Q: The target is an AsnC family transcriptional regulator from Kiloniellaceae, possibly one domain of it: MDDIDKRIINALQRDGRLSYRALAAIVGLSTPAVSERVRRLEDLGIIQGYTVQIDRRKLGWSLTAFVRLICPQDHYQAVYRLARDQREILECHHVTGEDCFVIKLMARDVAHLEQVIERFHGIGRSISSLVLSTAQEDKPVSPV

The starting minibinder is: KRSRIIIILLQAQDQMRRLAKRLRHLRRRLRRVRRGRGKGGGRRRREEEESLKYIIEVFEEMATTLTETIASATAILLE

Backbone model:
Amino acid sequence: MDDIDKRIINALQRDGRLSYRALAAIVGLSTPAVSERVRRLEDLGIIQGYTVQIDRRKLGWSLTAFVRLICPQDHYQAVYRLARDQREILECHHVTGEDCFVIKLMARDVAHLEQVIERFHGIGRSISSLVLSTAQEDKPVSPV
Amino acid sequence: KRSRIIIILLQAQDQMRRLAKRLRHLRRRLRRVRRGRGKGGGRRRREEEESLKYIIEVFEEMATTLTETIASATAILLE
């Protein structure tokens, strides 16, 4: 990956709606040259897709919580199914340590949070932390 | 600025108020389920009791950490 590829990636992370023409102007290439580089970065899987950032609170999701879930290995598939199927589960990470998952989830309110937490009963022990504020998320990733 | 600490305090107080209200509801429901024990449907009633205990434990821990956050933020603002 060269410096031009890195500049393309940085620009697209700040504004994924950039046209190839605008992107070419930013990095100092012709439009066909930028198009070829972006296509290659997509083919390599470096660019995995394009999306939008959403303010969940403005959509009615007033709460965000992190859950540590401790469960035995024969319950891992149940955790994976919950993470896939439940719209409230935003992220699910299997982390090092004693059979532990770190789960980021959202809820409309405390009554809804109760319902979401109940879904972990029978799967494992859970410890939940409510998010009071978020200083930073979805930061652009710089190539090494 | 102290504005970030004020925002945290207001959020924690609001969440604590809502959590406390839900905890009172859950505790009342647990007492009702326990009083009804032995009236039939014992497996379903035991499962409801265990689910309520699970949720209450999680919420009580969250209430404890919210109380600590409120106390810490309040102390900083009074300095």

A: All structures and outcomes here are computed rather than measured, with each substitution's effect inferred from a prediction of the complex.

Q: What happens with Tyr54 to Asn, Phe59 to Arg and Thr69 to Val, all in the binder's second helix?

A: Together they are expected to hurt badly, so the starting design remains the running best. Originally, Tyr54 lies against the target's Ile117, Phe120 and His121 and hydrogen-bonds to Ser126 and the Gly124 backbone. Phe59 covers the target's Val110, Glu114 and Ile117, while Thr69 meets Leu132. The new design cannot be placed reliably. Losing two aromatic rings from a largely nonpolar surface is a plausible cause, but no single substitution can be blamed.

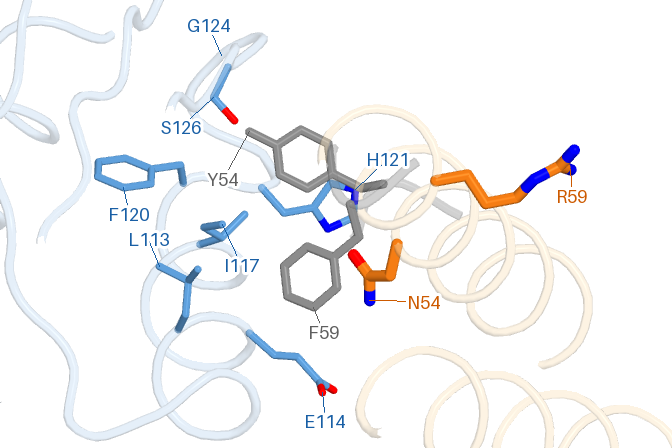
Tyr54 to Asn and Phe59 to Arg are overlaid on the earlier pose near the target's Ile117 and His121, with old side chains gray, new ones orange and target residues blue. The close-ups each come from a single predicted structure, whose polar contacts are dashed; the description keeps to bonds found in a majority of the models.

Q: And Arg22 to His, in the first helix?

A: This is expected to help, and it becomes the running best. Both side chains rest against the target's Val110 and Ala111, but a salt bridge to Glu114 gives way to a hydrogen bond. The compact ring may fit better while still offering the acid a polar partner.

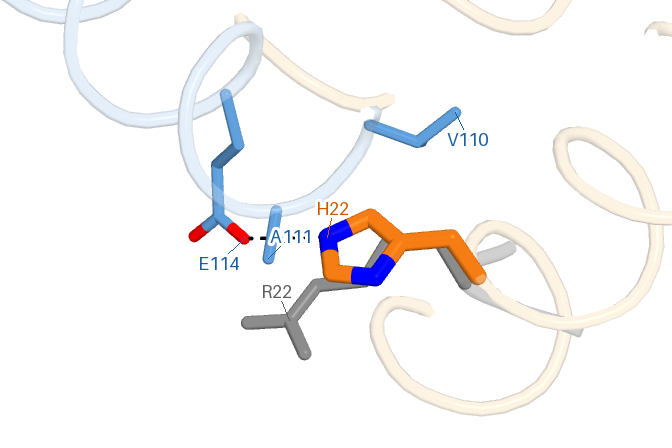
Arg22 to His is shown with the target's Val110, Ala111 and Glu114.

Q: What about Val58 to Tyr, Phe59 to Tyr and Met62 to Tyr?

A: The combination is expected to hurt severely and is dropped. These second-helix residues form a nonpolar strip over the target's Val110, Leu113, Ile117 and Leu130. With the tyrosines, no dependable binding arrangement emerges. Their bulk and hydroxyl groups may be hard to bury here.

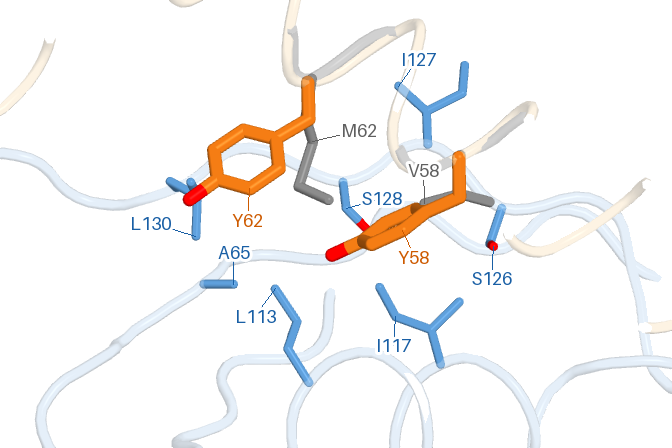
Met62 to Tyr and Val58 to Tyr are overlaid on the earlier pose near the target's Leu113, Ile117 and Leu130.

Q: How does Gln15 to Leu fare?

A: It is expected to help and is carried forward. In the running best, this first-helix glutamine only grazes the target's Leu63. Leucine settles against the target's Leu130, and the binder's Leu19 gains contact there too. A hydrocarbon side chain probably suits this nonpolar strand better than an amide.

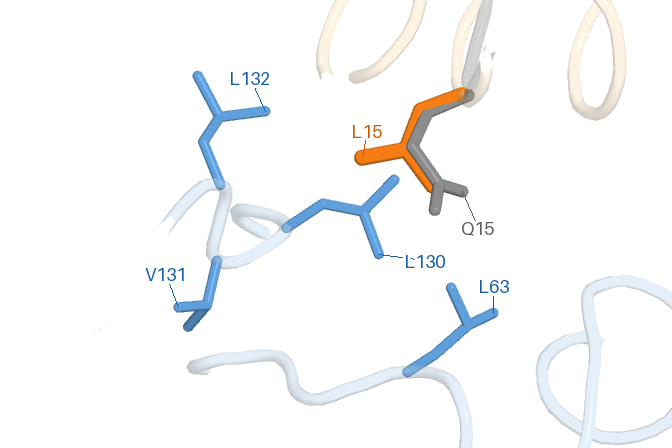
Gln15 to Leu appears beside the target's Leu63 and Leu130.

Q: What comes of Met16 to Leu, Leu19 to Ile and Ser51 to Arg?

A: As a group they are expected to help, and all join the running best. Position 16 makes no lasting target contact before or after. Ile19 keeps the target's Leu130 and adds Val110. In the second helix, Arg51 replaces serine's hydrogen bond to the target's Glu118 with a salt bridge and lies along Glu118 and His121. The binder's Phe59 loses contact with Leu113. Better nonpolar fit and charge pairing could both contribute, but their shares are unknown.

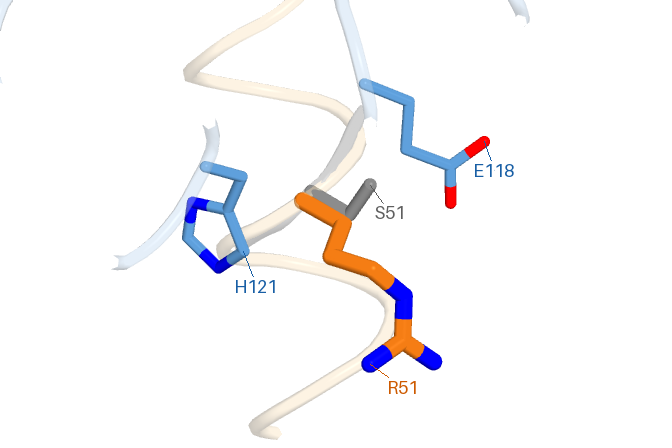
Ser51 to Arg is shown with the target's Glu118 and His121.

Q: And Arg51 to Tyr?

A: That is expected to hurt, so arginine stays. Tyrosine still touches the target's Glu118 and His121 and adds a hydrogen bond to Glu114, but the salt bridge disappears. Elsewhere, new contacts by the binder's Arg18 and Ile55 come with losses: Leu26 leaves the target's Glu114, and Tyr54 leaves Phe120 and the Gly124 backbone. Positive charge seems more useful here than a ring.

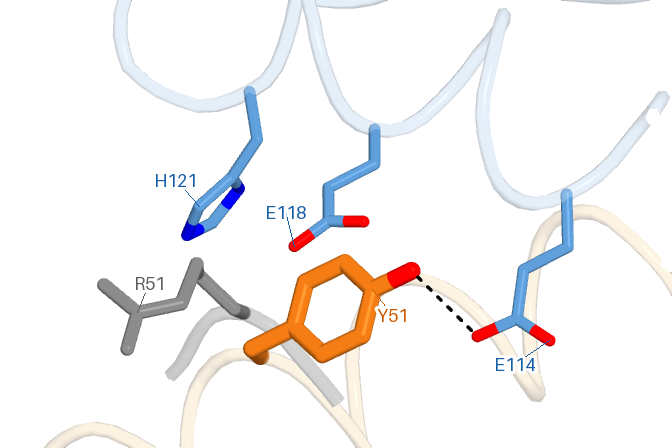
Arg51 to Tyr appears among the target's Glu114, Glu118 and His121.

Q: What does Leu66 to Val do, further along that helix?

A: It is expected to hurt and is not kept. Leucine brushes the target's Leu130 and Leu132, whereas the shorter valine makes no consistent contact. The binder's Ile19 also loses the target's Val110. Lost reach may matter, as may valine's weaker preference for helices.

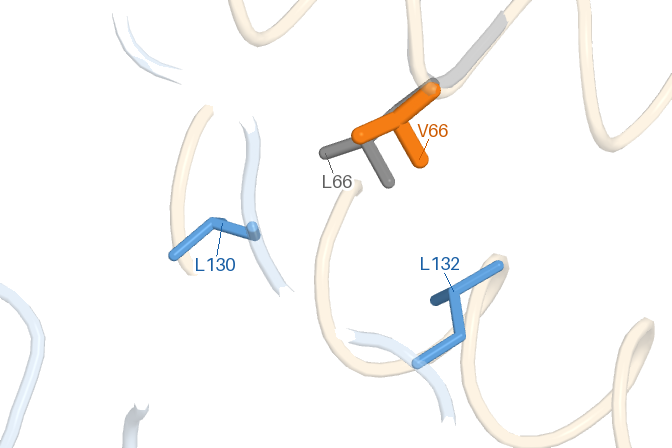
Leu66 to Val is shown near the target's Leu130 and Leu132.

Q: What about His22 to Arg, Arg51 to Val and Phe59 to Ile?

A: These are expected to hurt, leaving the running best unchanged. Arg22 regains its salt bridge to the target's Glu114, while Val51 stays against Glu118 and His121 but cannot pair charges. Ile59 retains Glu114 and loses the ring's contacts with Val110 and Ile117. The binder's Tyr54 gains the target's Ile117, and Ile19 loses Leu130. The earlier single substitutions favor His22 and Arg51, so the cost cannot be pinned on position 59.

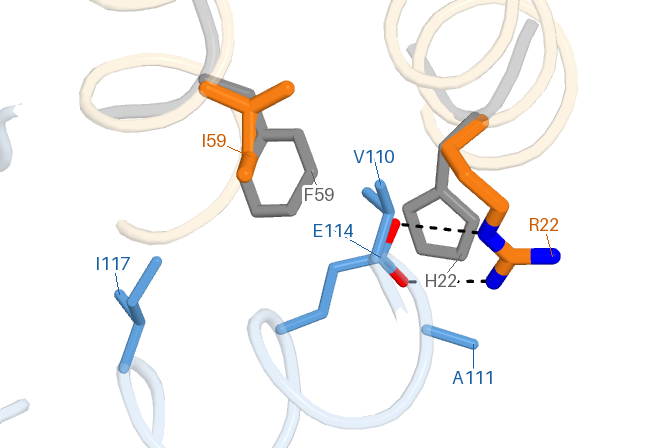
His22 to Arg and Phe59 to Ile appear with the target's Val110, Glu114 and Ile117.

Q: How does Tyr54 to Met turn out?

A: Methionine is expected to hurt, so tyrosine remains. Only the contact with the target's His121 survives, while Phe120 and the hydrogen bonds to Gly124 and Ser126 are lost. This site appears to want both a broad ring and a hydroxyl at its tip.

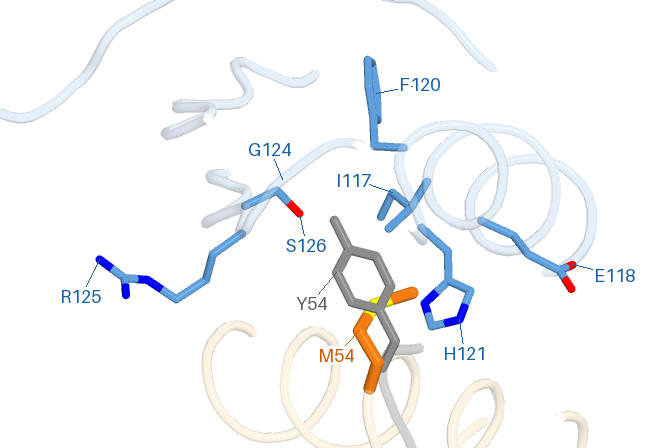
Tyr54 to Met is shown with the target's Phe120, His121, Gly124 and Ser126.

Q: And Glu50 to Asp?

A: No real change is expected, and Glu50 stays. Either acid only skims the target's His121 from the second helix, so length probably matters little.

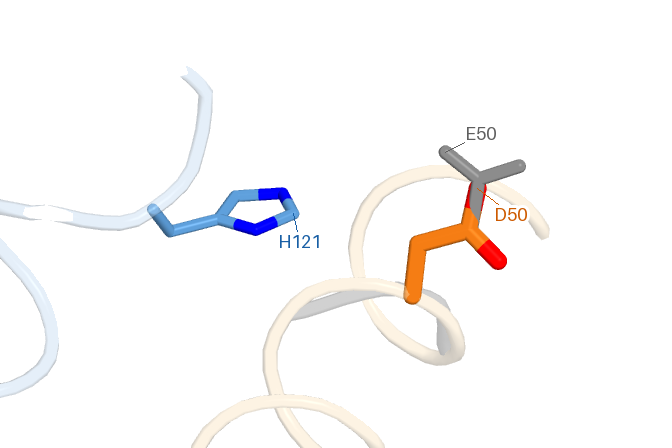
Glu50 to Asp appears near the target's His121.

Q: What happens with Arg51 to Lys?

A: It is expected to be about neutral, and arginine is retained. Lysine likewise lies along the target's Glu118 and His121 and forms the salt bridge to Glu118. That suggests either long, positive side chain serves.

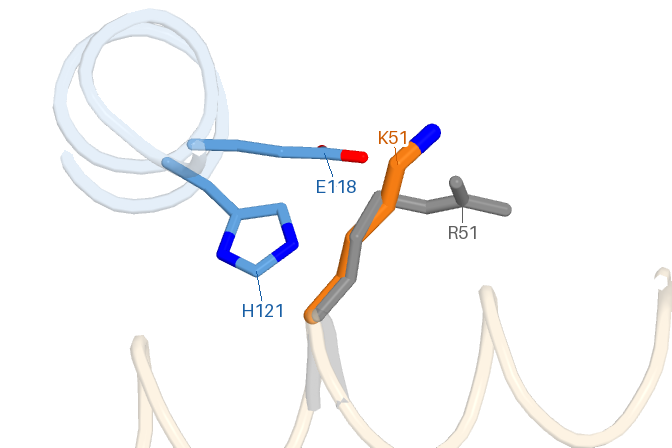
Arg51 to Lys is shown beside the target's Glu118 and His121.

Q: What about Gln11 to Asp, in the first helix?

A: The substitution is expected to hurt and is set aside. Glutamine lightly touches the target's Leu132, and aspartate has no stable contact. So small a loss explains little, though aspartate's charge and poor helix preference could contribute.

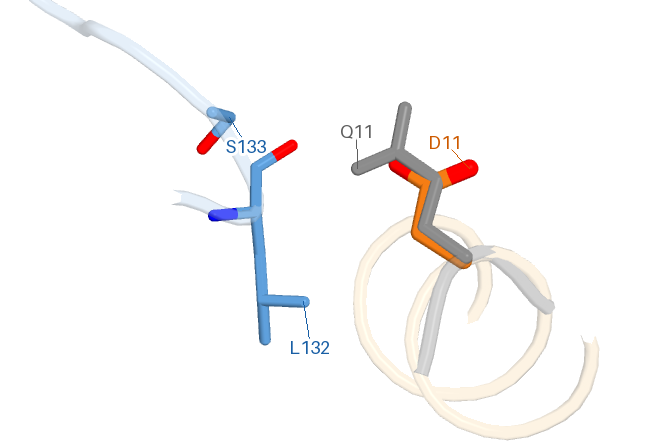
Gln11 to Asp appears near the target's Leu132 and Ser133.

Q: And Ile8 to Leu, a turn earlier?

A: Little difference is expected, so Ile8 remains. Leucine turns a glancing touch on the target's Leu132 into firmer contact, yet an extra contact need not improve predicted binding.

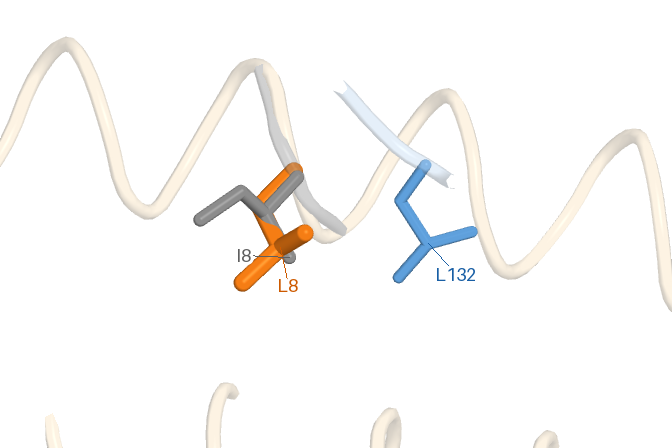
Ile8 to Leu is shown with the target's Leu132.

Q: What does Ala12 to Glu do?

A: It is expected to hurt greatly, and alanine is kept. Both residues sit against the target's Leu132, and the binder's Leu66 even gains contact there, so lost contacts are not the explanation. A larger, charged group pressed against leucine probably pays for shedding water without finding a polar partner.

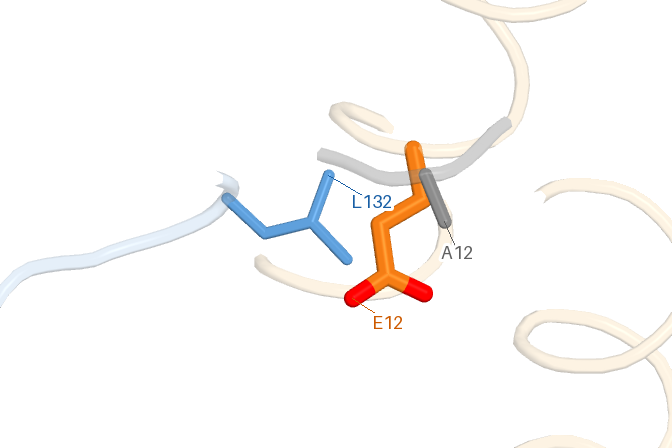
Ala12 to Glu appears against the target's Leu132.

Q: How about Val58 to Ala?

A: The design is expected to fare about the same, and Val58 stays. Alanine still reaches the target's Ile117, and the binder's Tyr54 adds a hydrogen bond to the Phe120 backbone. A small nonpolar side chain seems sufficient.

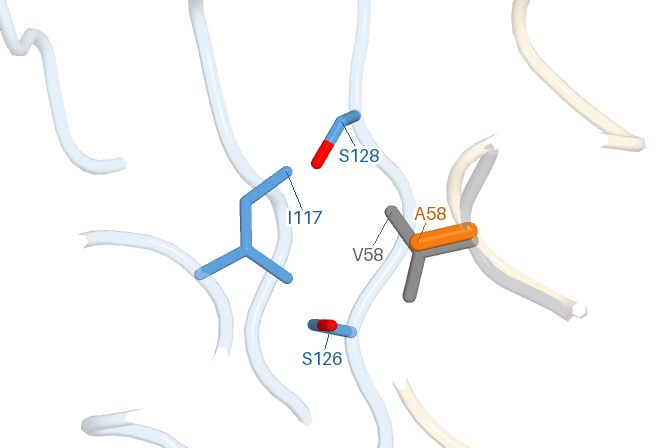
Val58 to Ala is shown with the target's Ile117, Ser126 and Ser128.

Q: What comes of Arg18 to Ala, Ile19 to Leu and Glu61 to Lys?

A: Together they are expected to hurt a great deal, and none is adopted. Arg18 lightly touches the target's Ser62, Leu63, Asp109 and Val110, while alanine brushes only Val110. Leu19 keeps Val110 and Leu130, and Lys61 loses glutamate's faint contact with Ile127. The binder's Phe59 and Leu66 gain contacts, while Leu26 loses one. These modest shifts do not explain so large a drop, although altered charges may play a part.

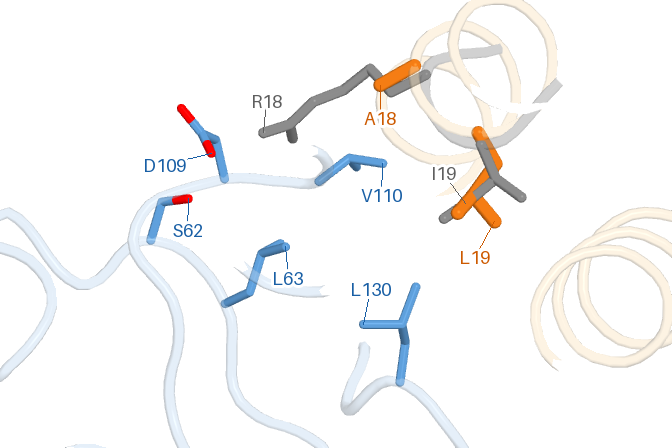
Ile19 to Leu and Arg18 to Ala appear near the target's Asp109, Val110 and Leu130.

Q: Which design is best overall?

A: It carries Gln15 to Leu, Met16 to Leu, Leu19 to Ile, Arg22 to His and Ser51 to Arg. It is predicted to bind far better than the start, with a confidently modelled interface.

Its sequence is: KRSRIIIILLQAQDLLRRIAKHLRHLRRRLRRVRRGRGKGGGRRRREEEERLKYIIEVFEEMATTLTETIASATAILLE

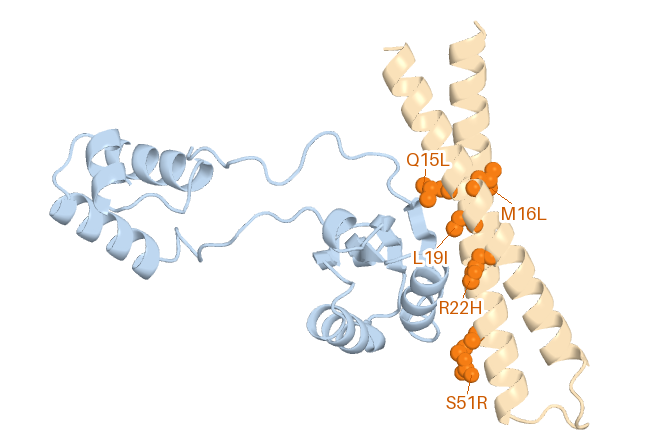
The whole final complex shows the target in pale blue, the binder in pale orange and side chains that differ from the start as orange spheres.

Q: What does this target want from a binder?

A: The predictions favor a nonpolar core with well-placed polar partners. The binder's Ala12, Leu15, Ile19 and Met62 cover the target's Leu130 and Leu132, with Leu66 alongside. Phe59 and a small nonpolar residue at 58 cover Ile117, while Leu26 and Ile55 flank Glu114. The polar partners are His22 for the target's Glu114, arginine or lysine at 51 for Glu118, and Tyr54 for Gly124 and Ser126.

They disfavor glutamate at binder position 12, aspartate at 11, tyrosine at 51, methionine at 54 and valine at 66. They also argue against filling the core with tyrosines or replacing its aromatic rings with polar groups, though that evidence comes only from combined substitutions.